Q: What is the target?

A: It is a nitrate reductase sequence from Pseudomonadota, possibly just one domain of the protein.

Q: The binder is a nanobody, and numbering runs sequentially along each chain rather than by an antibody scheme.

Target: MLKTTSRNAGKIEAVRQIKDWTRERFGLDDEVPVMVAEVACGLPGCPPIETIVTFWTAPETRHAFKAFKPATDVTVDDLPPSWMKNAIISDRDDLSCC

Starting nanobody: DVQLVESGGGLVNPGGSLRLSCAASGRSISNDIVGWFRQAPGKEREFVVAIIHTGAKYDAVSLEGRFTISRDNAKNTVYLQINSLRPEDTAVYYCASAGRHGSGPSPSEGNFDYWGQGTLVTVSS

Predicted starting complex, target first:
């Protein structure tokens, strides 16, 4: 009885938390779009689900990083350090698995 | 226990090149931040370069791109290629890794959990 709601809320909260951590880590104001998505990976030896975080500090300046786990398993320690902000600017075409 | 073992240090002529290795055991470093630091005689240990799990790299601007980090996850090993060596590059070079990502404004020793014992590079004058 009554455990279904807490399971659904867990994934929603994980995505919100990752967005919050990302904004805090990289000093992003509210106008910076942040996207969190899970993607499937079919390559041998890779985790089946990876989490990709993307944010745009300018229309042509996309930052991206991955965690090799589902969003519900991501922790604040999975985020790149703040001093890597400019090192993680990447092309969208670079969405390959692990 | 986790160990990082640096190798490849030695005496080299000015203008030469050297490749240092950092072999890890006791944990996989494929998802770690791995960095190189150096400490010249009488000076504080300073950051050289780092690589994160995505392959993104960050280096100290003062080193003019002469230091290149790379990673071979199959060998659980990180390399430092040093080109155009100068006498001021003489130092003990340390490999360091972090399984957690710090939030400080710059790379610092406190962000790294595991350290090697160092390998000496001497550039003759």
């Amino acid at each position: 009885m009554l455990k279904t709601t807490s399971r659904n809320a867990g994934k929603i909260e994980a995505v919100r938390q990752i967005k919050d951590w990302t904004r805090e880590r990289f000093g992003l104001d509210d106008e910076v779009p942040v996207m969190v998505a899970e993607v499937a990976c079919g390559l041998p030896g890779c985790p089946p689900i990876e989490t990709i975080v993307t944010f745009w500090t300018a229309p042509e300046t996309r930052h991206a990083f991955k965690a090799f786990k589902p969003a519900t398993d991501v922790t604040v320690d999975d985020l790149p350090p703040s001093w890597m902000k400019n090192a993680i600017i990447s092309d969208r075409d670079d969405l390959s698995c692990c | 226990d986790v160990q990082l073992v640096e190798s490849g240090g030695g005496l080299v002529n000015p203008g030469g090149s050297l490749r240092l290795s950092c072999a890890a055991s006791g944990r996989s470093i494929s998802n770690d931040i791995v960095g190189w630091f150096r400490q010249a005689p009488g000076k504080e240990r300073e950051f050289v370069v780092a690589i994160i799990h995505t392959g993104a790299k960050y280096d100290a601007v003062s080193l003019e791109g002469r230091f290149t980090i790379s990673r071979d996850n199959a060998k659980n090993t990180v390399y430092l290629q040093i080109n155009s060596l100068r006498p001021e590059d003489t130092a003990v070079y340390y490999c360091a890794s972090a399984g957690r990502h710090g939030s400080g404004p710059s790379p610092s020793e406190g962000n790294f959990d595991y350290w090697g014992q160092g390998t000496l590079v001497t550039v003759s004058s």

Where is the site?

A: It includes a target strand from Ala64 to Ala67, the adjoining Phe68 and Lys69, and a stretch of helix and loop from Asp77 to Ile88. All structures and binding changes here are a computational model's predictions, not observations. The starting nanobody has no reliable pose, so its residues have no assignable contacts.

Q: The first trial is Pro105Ile, in the nanobody's CDR3. Is predicted binding gained or reduced?

A: Reduced. The pose stays uncertain, so contacts offer no explanation.

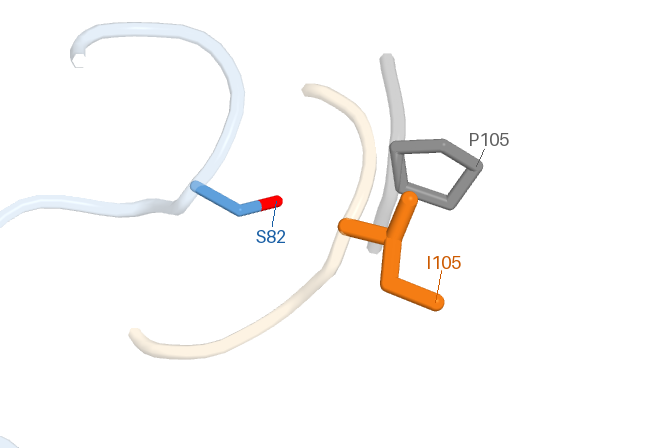
Pro105Ile near target Ser82, with the old side chain in gray, the new one in orange and target residues in blue. These views use one predicted model apiece and draw its polar contacts as dashes; the text follows the consensus of the predictions, so the two can differ.

Q: Predict the consequence of Gly104Phe, also in CDR3, for target engagement.

A: Probably weaker engagement. The added aromatic ring brings no dependable pose, and the mutation is dropped.

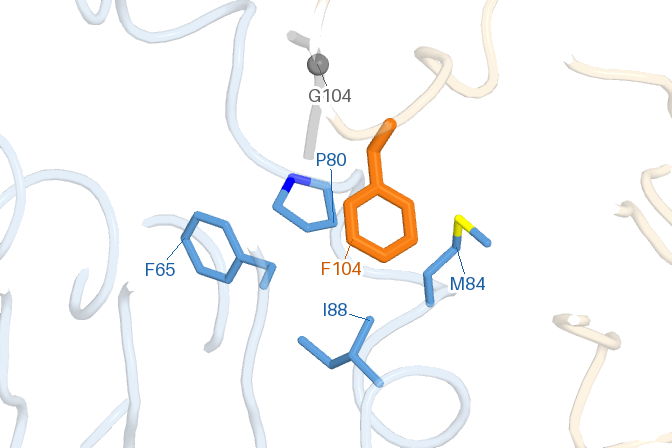
Gly104Phe with target Phe65, Pro80, Met84 and Ile88.

Q: Can the CDR2 variant Ala56Leu out-bind the starting design?

A: No, it is predicted to fall short. With the longer side chain, the nanobody's placement is still unresolved.

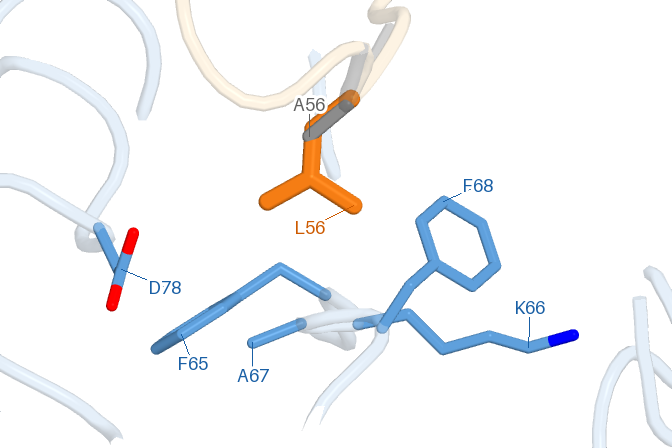
Ala56Leu with target Phe65 through Phe68 and Asp78.

Q: Tyr58Phe removes a hydroxyl from CDR2. Is binding gained or reduced?

A: Reduced, in the model. Without a trustworthy pose, the hydroxyl's role is unknown.

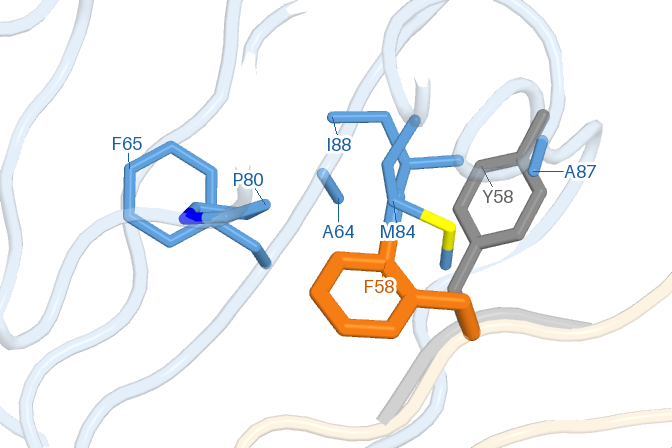
Tyr58Phe with target Phe65, Pro80, Met84 and Ile88.

Q: Predict the effect on engagement of Ile33Met in CDR1, Ala50Tyr in CDR2 and His101Tyr in CDR3 together.

A: Probably weaker engagement. No clear pose emerges, and the three effects cannot be separated. The starting sequence remains the working design.

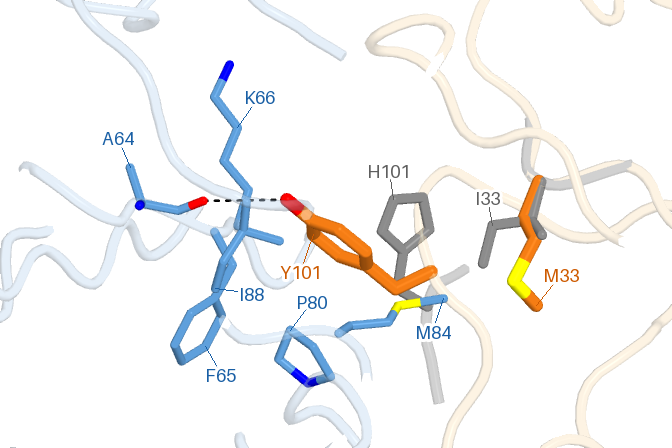
His101Tyr and Ile33Met with target Phe65, Lys66, Pro80 and Met84.

Q: Can a variant with Gly55Val in CDR2, plus Arg100Ser and Gly104Asn in CDR3, out-bind the working design?

A: Yes, the prediction is that it can, and all three are carried forward. A credible pose appears. Val55 rests against target Asp94, Ser100 sits against Asp77 and hydrogen-bonds to its backbone, and Asn104 grazes Ser82 and Trp83. This trial alone cannot assign the credit.

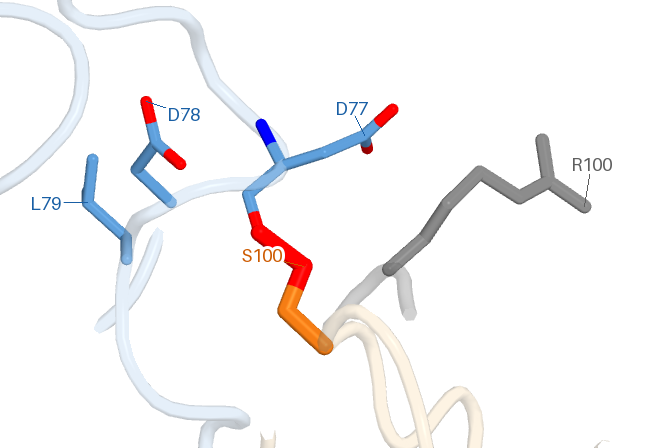
Arg100Ser with target Asp77, Asp78 and Leu79.

Q: Gly99 in CDR3 lightly touches target Asp77. Is binding gained or reduced with Gly99Val?

A: Gained, by prediction, so Val99 stays. It too only brushes Asp77, while the nanobody's Ile33 now meets target Trp83 and its Asn31 loses packing on Phe68. The benefit may be indirect, with valine restricting a flexible loop.

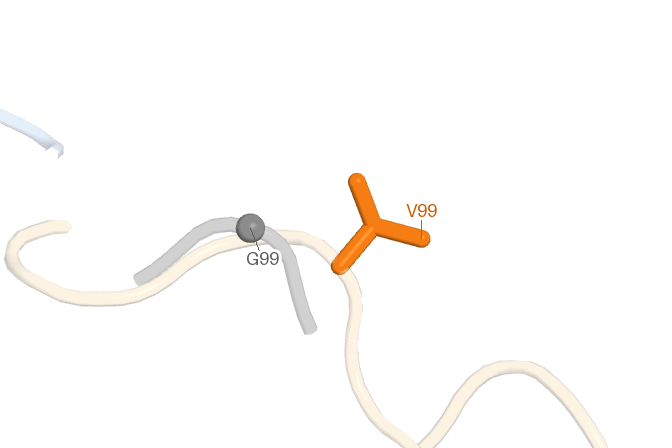
Gly99Val, with no target residue close enough to be drawn.

Q: Asn31 in CDR1 grazes target Phe68, Thr54 in CDR2 grazes Lys66 and Ser96, and His101 in CDR3 hydrogen-bonds through its backbone to Asp77. Predict the consequence of combining Asn31Val, Thr54Ser and His101Met.

A: Probably much weaker engagement, and the set is discarded. The pose becomes unreliable. All three loops change at once, so no single mutation can be blamed.

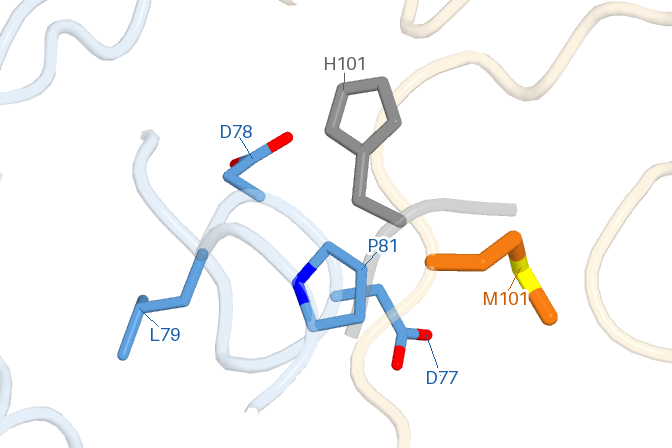
His101Met with target Asp77, Asp78, Leu79 and Pro81.

Q: Val55 now lies against target Phe65. Can the reversion Val55Gly out-bind the working design?

A: No, it falls far short in the model, and the pose is no longer dependable. This isolates one of the three mutations adopted together. Valine probably supplies a nonpolar contact with the phenylalanine ring that glycine cannot, and may also steady CDR2.

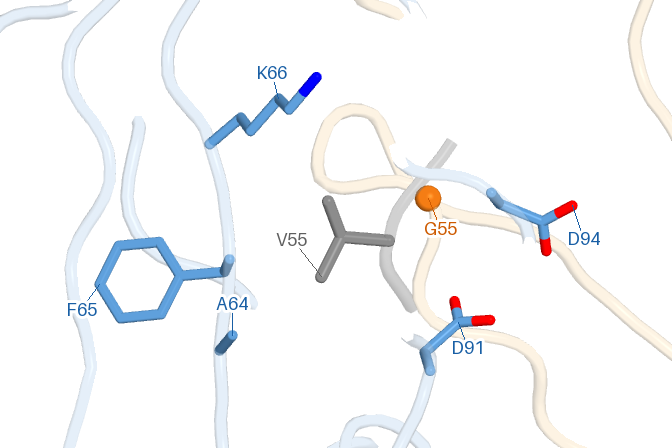
Val55Gly with target Ala64, Phe65, Lys66, Asp91 and Asp94.

Q: Ser106 in CDR3 just reaches target Trp83. Is binding gained or reduced with Ser106Arg?

A: Greatly reduced, the model predicts, with no convincing pose left. A long, charged side chain may be hard to accommodate beside the tryptophan, so serine stays.

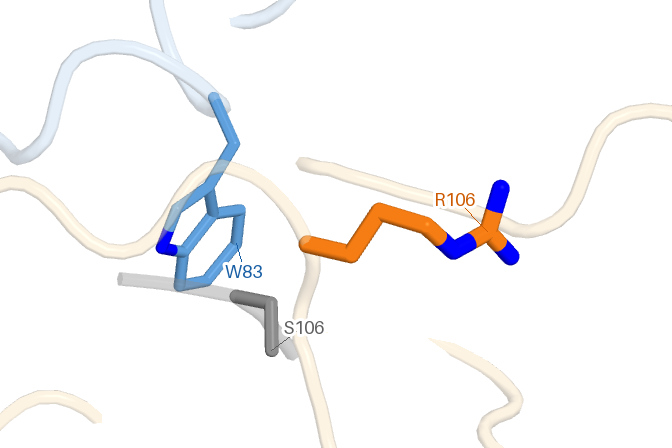
Ser106Arg with target Trp83.

Q: Ser30 in CDR1 brushes target Phe68, His101 has its backbone bond to Asp77, and Pro107 in CDR3 lies against Trp83. Predict the consequence of Ser30Leu, His101Asp and Pro107Phe together.

A: Probably much weaker engagement, again without a settled pose. Asp101 could repel target Asp77 and Asp78, or the larger residues could crowd the aromatic rings, but the trial cannot distinguish these ideas. None is kept.

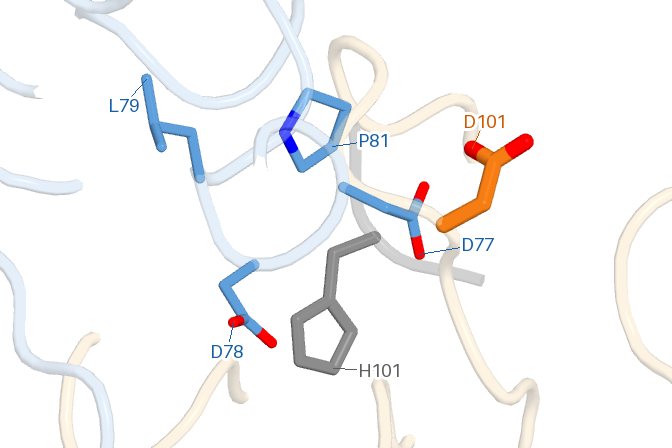
His101Asp with target Asp77, Asp78, Leu79 and Pro81.

Q: Ser100 at this point makes only light contact with target Asp77. Can Ser100Pro out-bind the working design?

A: No, it is expected to fall short. Pro100 skims Asp77, Asp78 and Leu79, and the nanobody's Ile33 gains contact with Met84. Proline has neither a hydroxyl nor a backbone NH, which may suit it poorly to a stretch where the target offers hydrogen-bond partners.

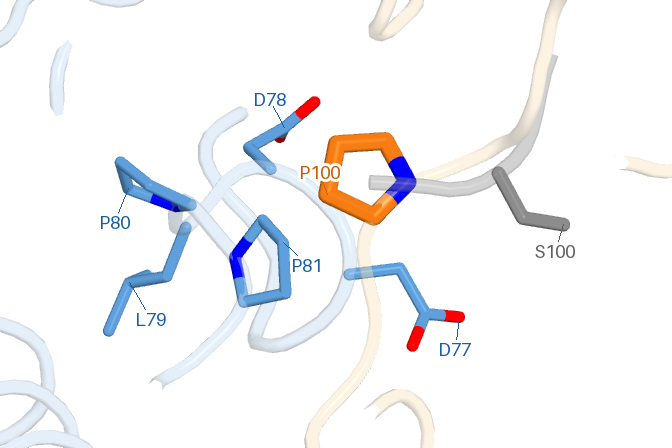
Ser100Pro with target Asp77 through Pro81.

Q: His53 in CDR2 hydrogen-bonds to the backbone of target Lys66 and packs against Lys66, Ala67 and Phe68. Is binding gained or reduced with His53Gly?

A: Gained, by a large predicted margin, and this becomes the working design. Gly53 only grazes Lys66 and Phe68, but the nanobody's Ser30, Asn31 and framework Asn73 all now pack against Phe68. Despite its own contacts, the histidine was probably holding these residues away from the ring.

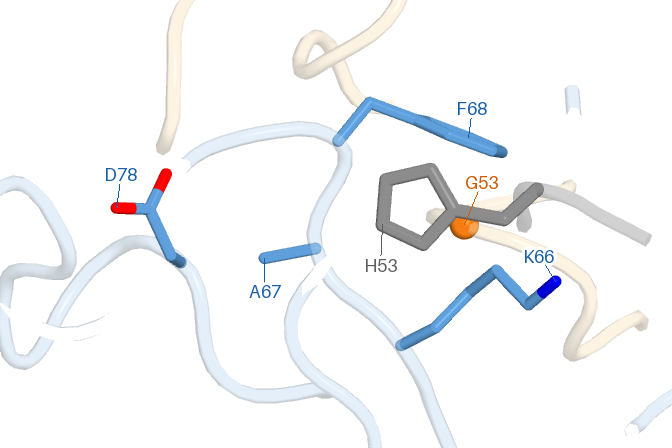
His53Gly with target Lys66, Ala67, Phe68 and Asp78.

Q: Ser106 still sits at the edge of target Trp83. Predict the consequence of Ser106Gly for engagement.

A: Probably stronger engagement, and the mutation is kept. Gly106 touches Trp83 just as lightly, so contacts do not explain the gain. Taken with the arginine result, it suggests that this position favors minimal bulk, or a backbone that turns easily.

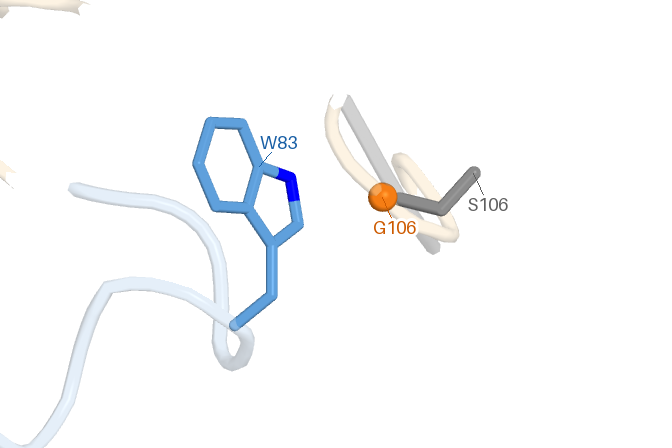
Ser106Gly with target Trp83.

Q: Pro105 now has a glancing contact with target Trp83. Can Pro105Ile, made in this background, out-bind the working design?

A: No, the model has it falling short, as it did in the starting sequence. Ile105 makes a backbone hydrogen bond to Trp83, but proline's constraint on the loop's shape may be worth more. Pro105 stays.

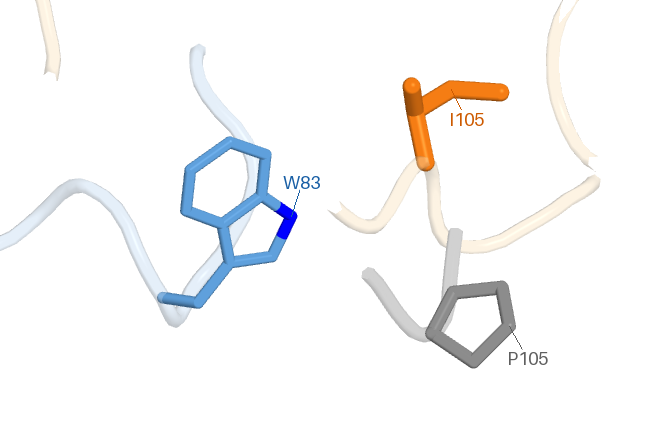
Pro105Ile with target Trp83.

Q: Lys57 in CDR2 lies against target Trp83, Met84 and Ala87. Is binding gained or reduced with Lys57Ser?

A: Predicted binding is reduced, so lysine stays. Ser57 keeps only Met84. Nanobody residues 101 to 103 gain backbone hydrogen bonds to Asp77, but packing is lost between Asn31 and target Lys69, framework Phe47 and Trp83, and framework Ala74 and Gly45. Lysine's long hydrocarbon stem probably covers this nonpolar patch in a way serine cannot.

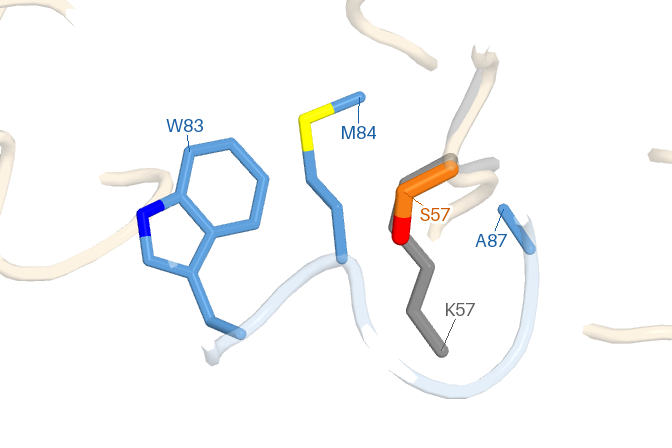
Lys57Ser with target Trp83, Met84 and Ala87.

Q: Ile52 in CDR2 nestles against target Pro80 and Met84. Predict the consequence of Ile52Phe for engagement.

A: Probably much weaker engagement, and it is dropped. Phe52 reaches more of the target, adding Asp78, Leu79 and Pro81, and the nanobody's Thr54 meets Phe68. However, Ser30 and Asn31 lose their packing on Phe68, and Asn31 loses its hydrogen bond to that residue's backbone. The larger ring seems to lever CDR1 away.

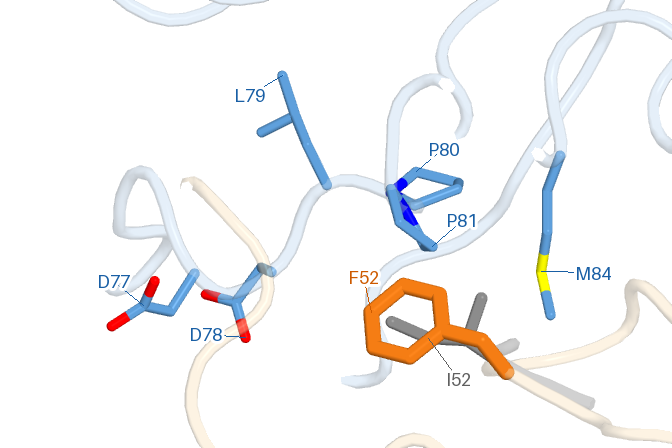
Ile52Phe with target Asp77 through Pro81 and Met84.

Q: Ala56 in CDR2 brushes target Met84 and Ala87. Can Ala56Val out-bind the working design?

A: No, the prediction is about a tie, so alanine stays. Val56 keeps those faint contacts and adds one with Arg92, apparently too peripheral to matter. Leucine fared worse here, but in the starting sequence, with no reliable pose to compare.

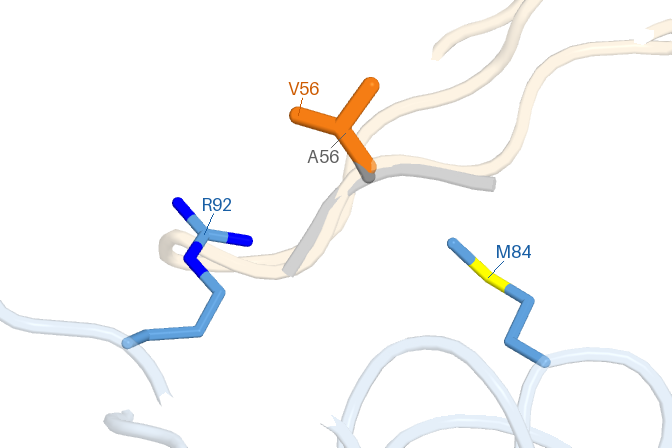
Ala56Val with target Met84 and Arg92.

Q: Which design comes out best overall?

A: The one carrying His53Gly, Gly55Val, Gly99Val, Arg100Ser, Gly104Asn and Ser106Gly. It is predicted to bind far better than the start, with a confidently modelled interface.

Final nanobody: DVQLVESGGGLVNPGGSLRLSCAASGRSISNDIVGWFRQAPGKEREFVVAIIGTVAKYDAVSLEGRFTISRDNAKNTVYLQINSLRPEDTAVYYCASAVSHGSNPGPSEGNFDYWGQGTLVTVSS

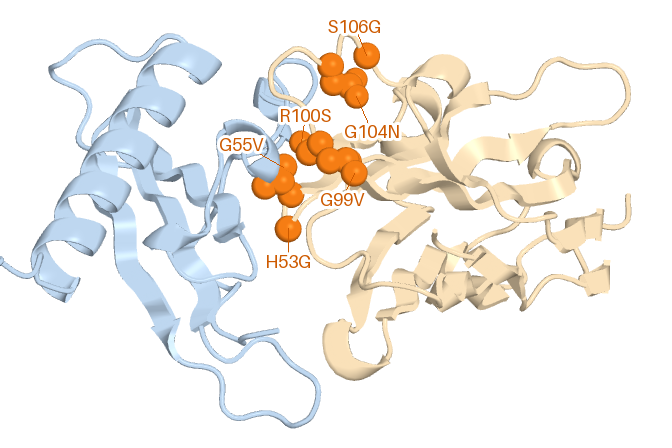
The final complex, with the target in pale blue, the nanobody in pale orange and side chains that differ from the start as orange spheres.

Q: What does this target want from a binder?

A: The predictions favor snug coverage of its nonpolar surfaces. Target Phe68 is surrounded by the nanobody's Ser30, Asn31 and framework Arg71 and Asn73, with Asn31 also hydrogen-bonding to its backbone. Glycine at binder position 53 appears to make room for this.

In CDR2, the model prefers medium-sized aliphatic side chains: Val55 against target Phe65, Ala87 and Ile88, and Ile52 against Pro80 and Met84. Position 57 suits a long side chain, with lysine spanning Trp83, Met84 and Ala87.

Target Trp83 is also met by framework Phe47, by Pro107 and by a hydrogen bond from Asn104. Small residues handle the polar edge, where Ser100 bonds to the backbone of target Asp77 and Leu79, and the Gly102 backbone bonds to Asp77. Valine at 99, proline at 105 and glycine at 106 are favored too, perhaps for shaping CDR3.

The predictions argue against bulk at binder positions 52, 53 and 106, against shortening Val55 or Lys57, and against proline at 100. They also discourage trading the packing around target Phe68 and Trp83 for extra contacts or hydrogen bonds elsewhere.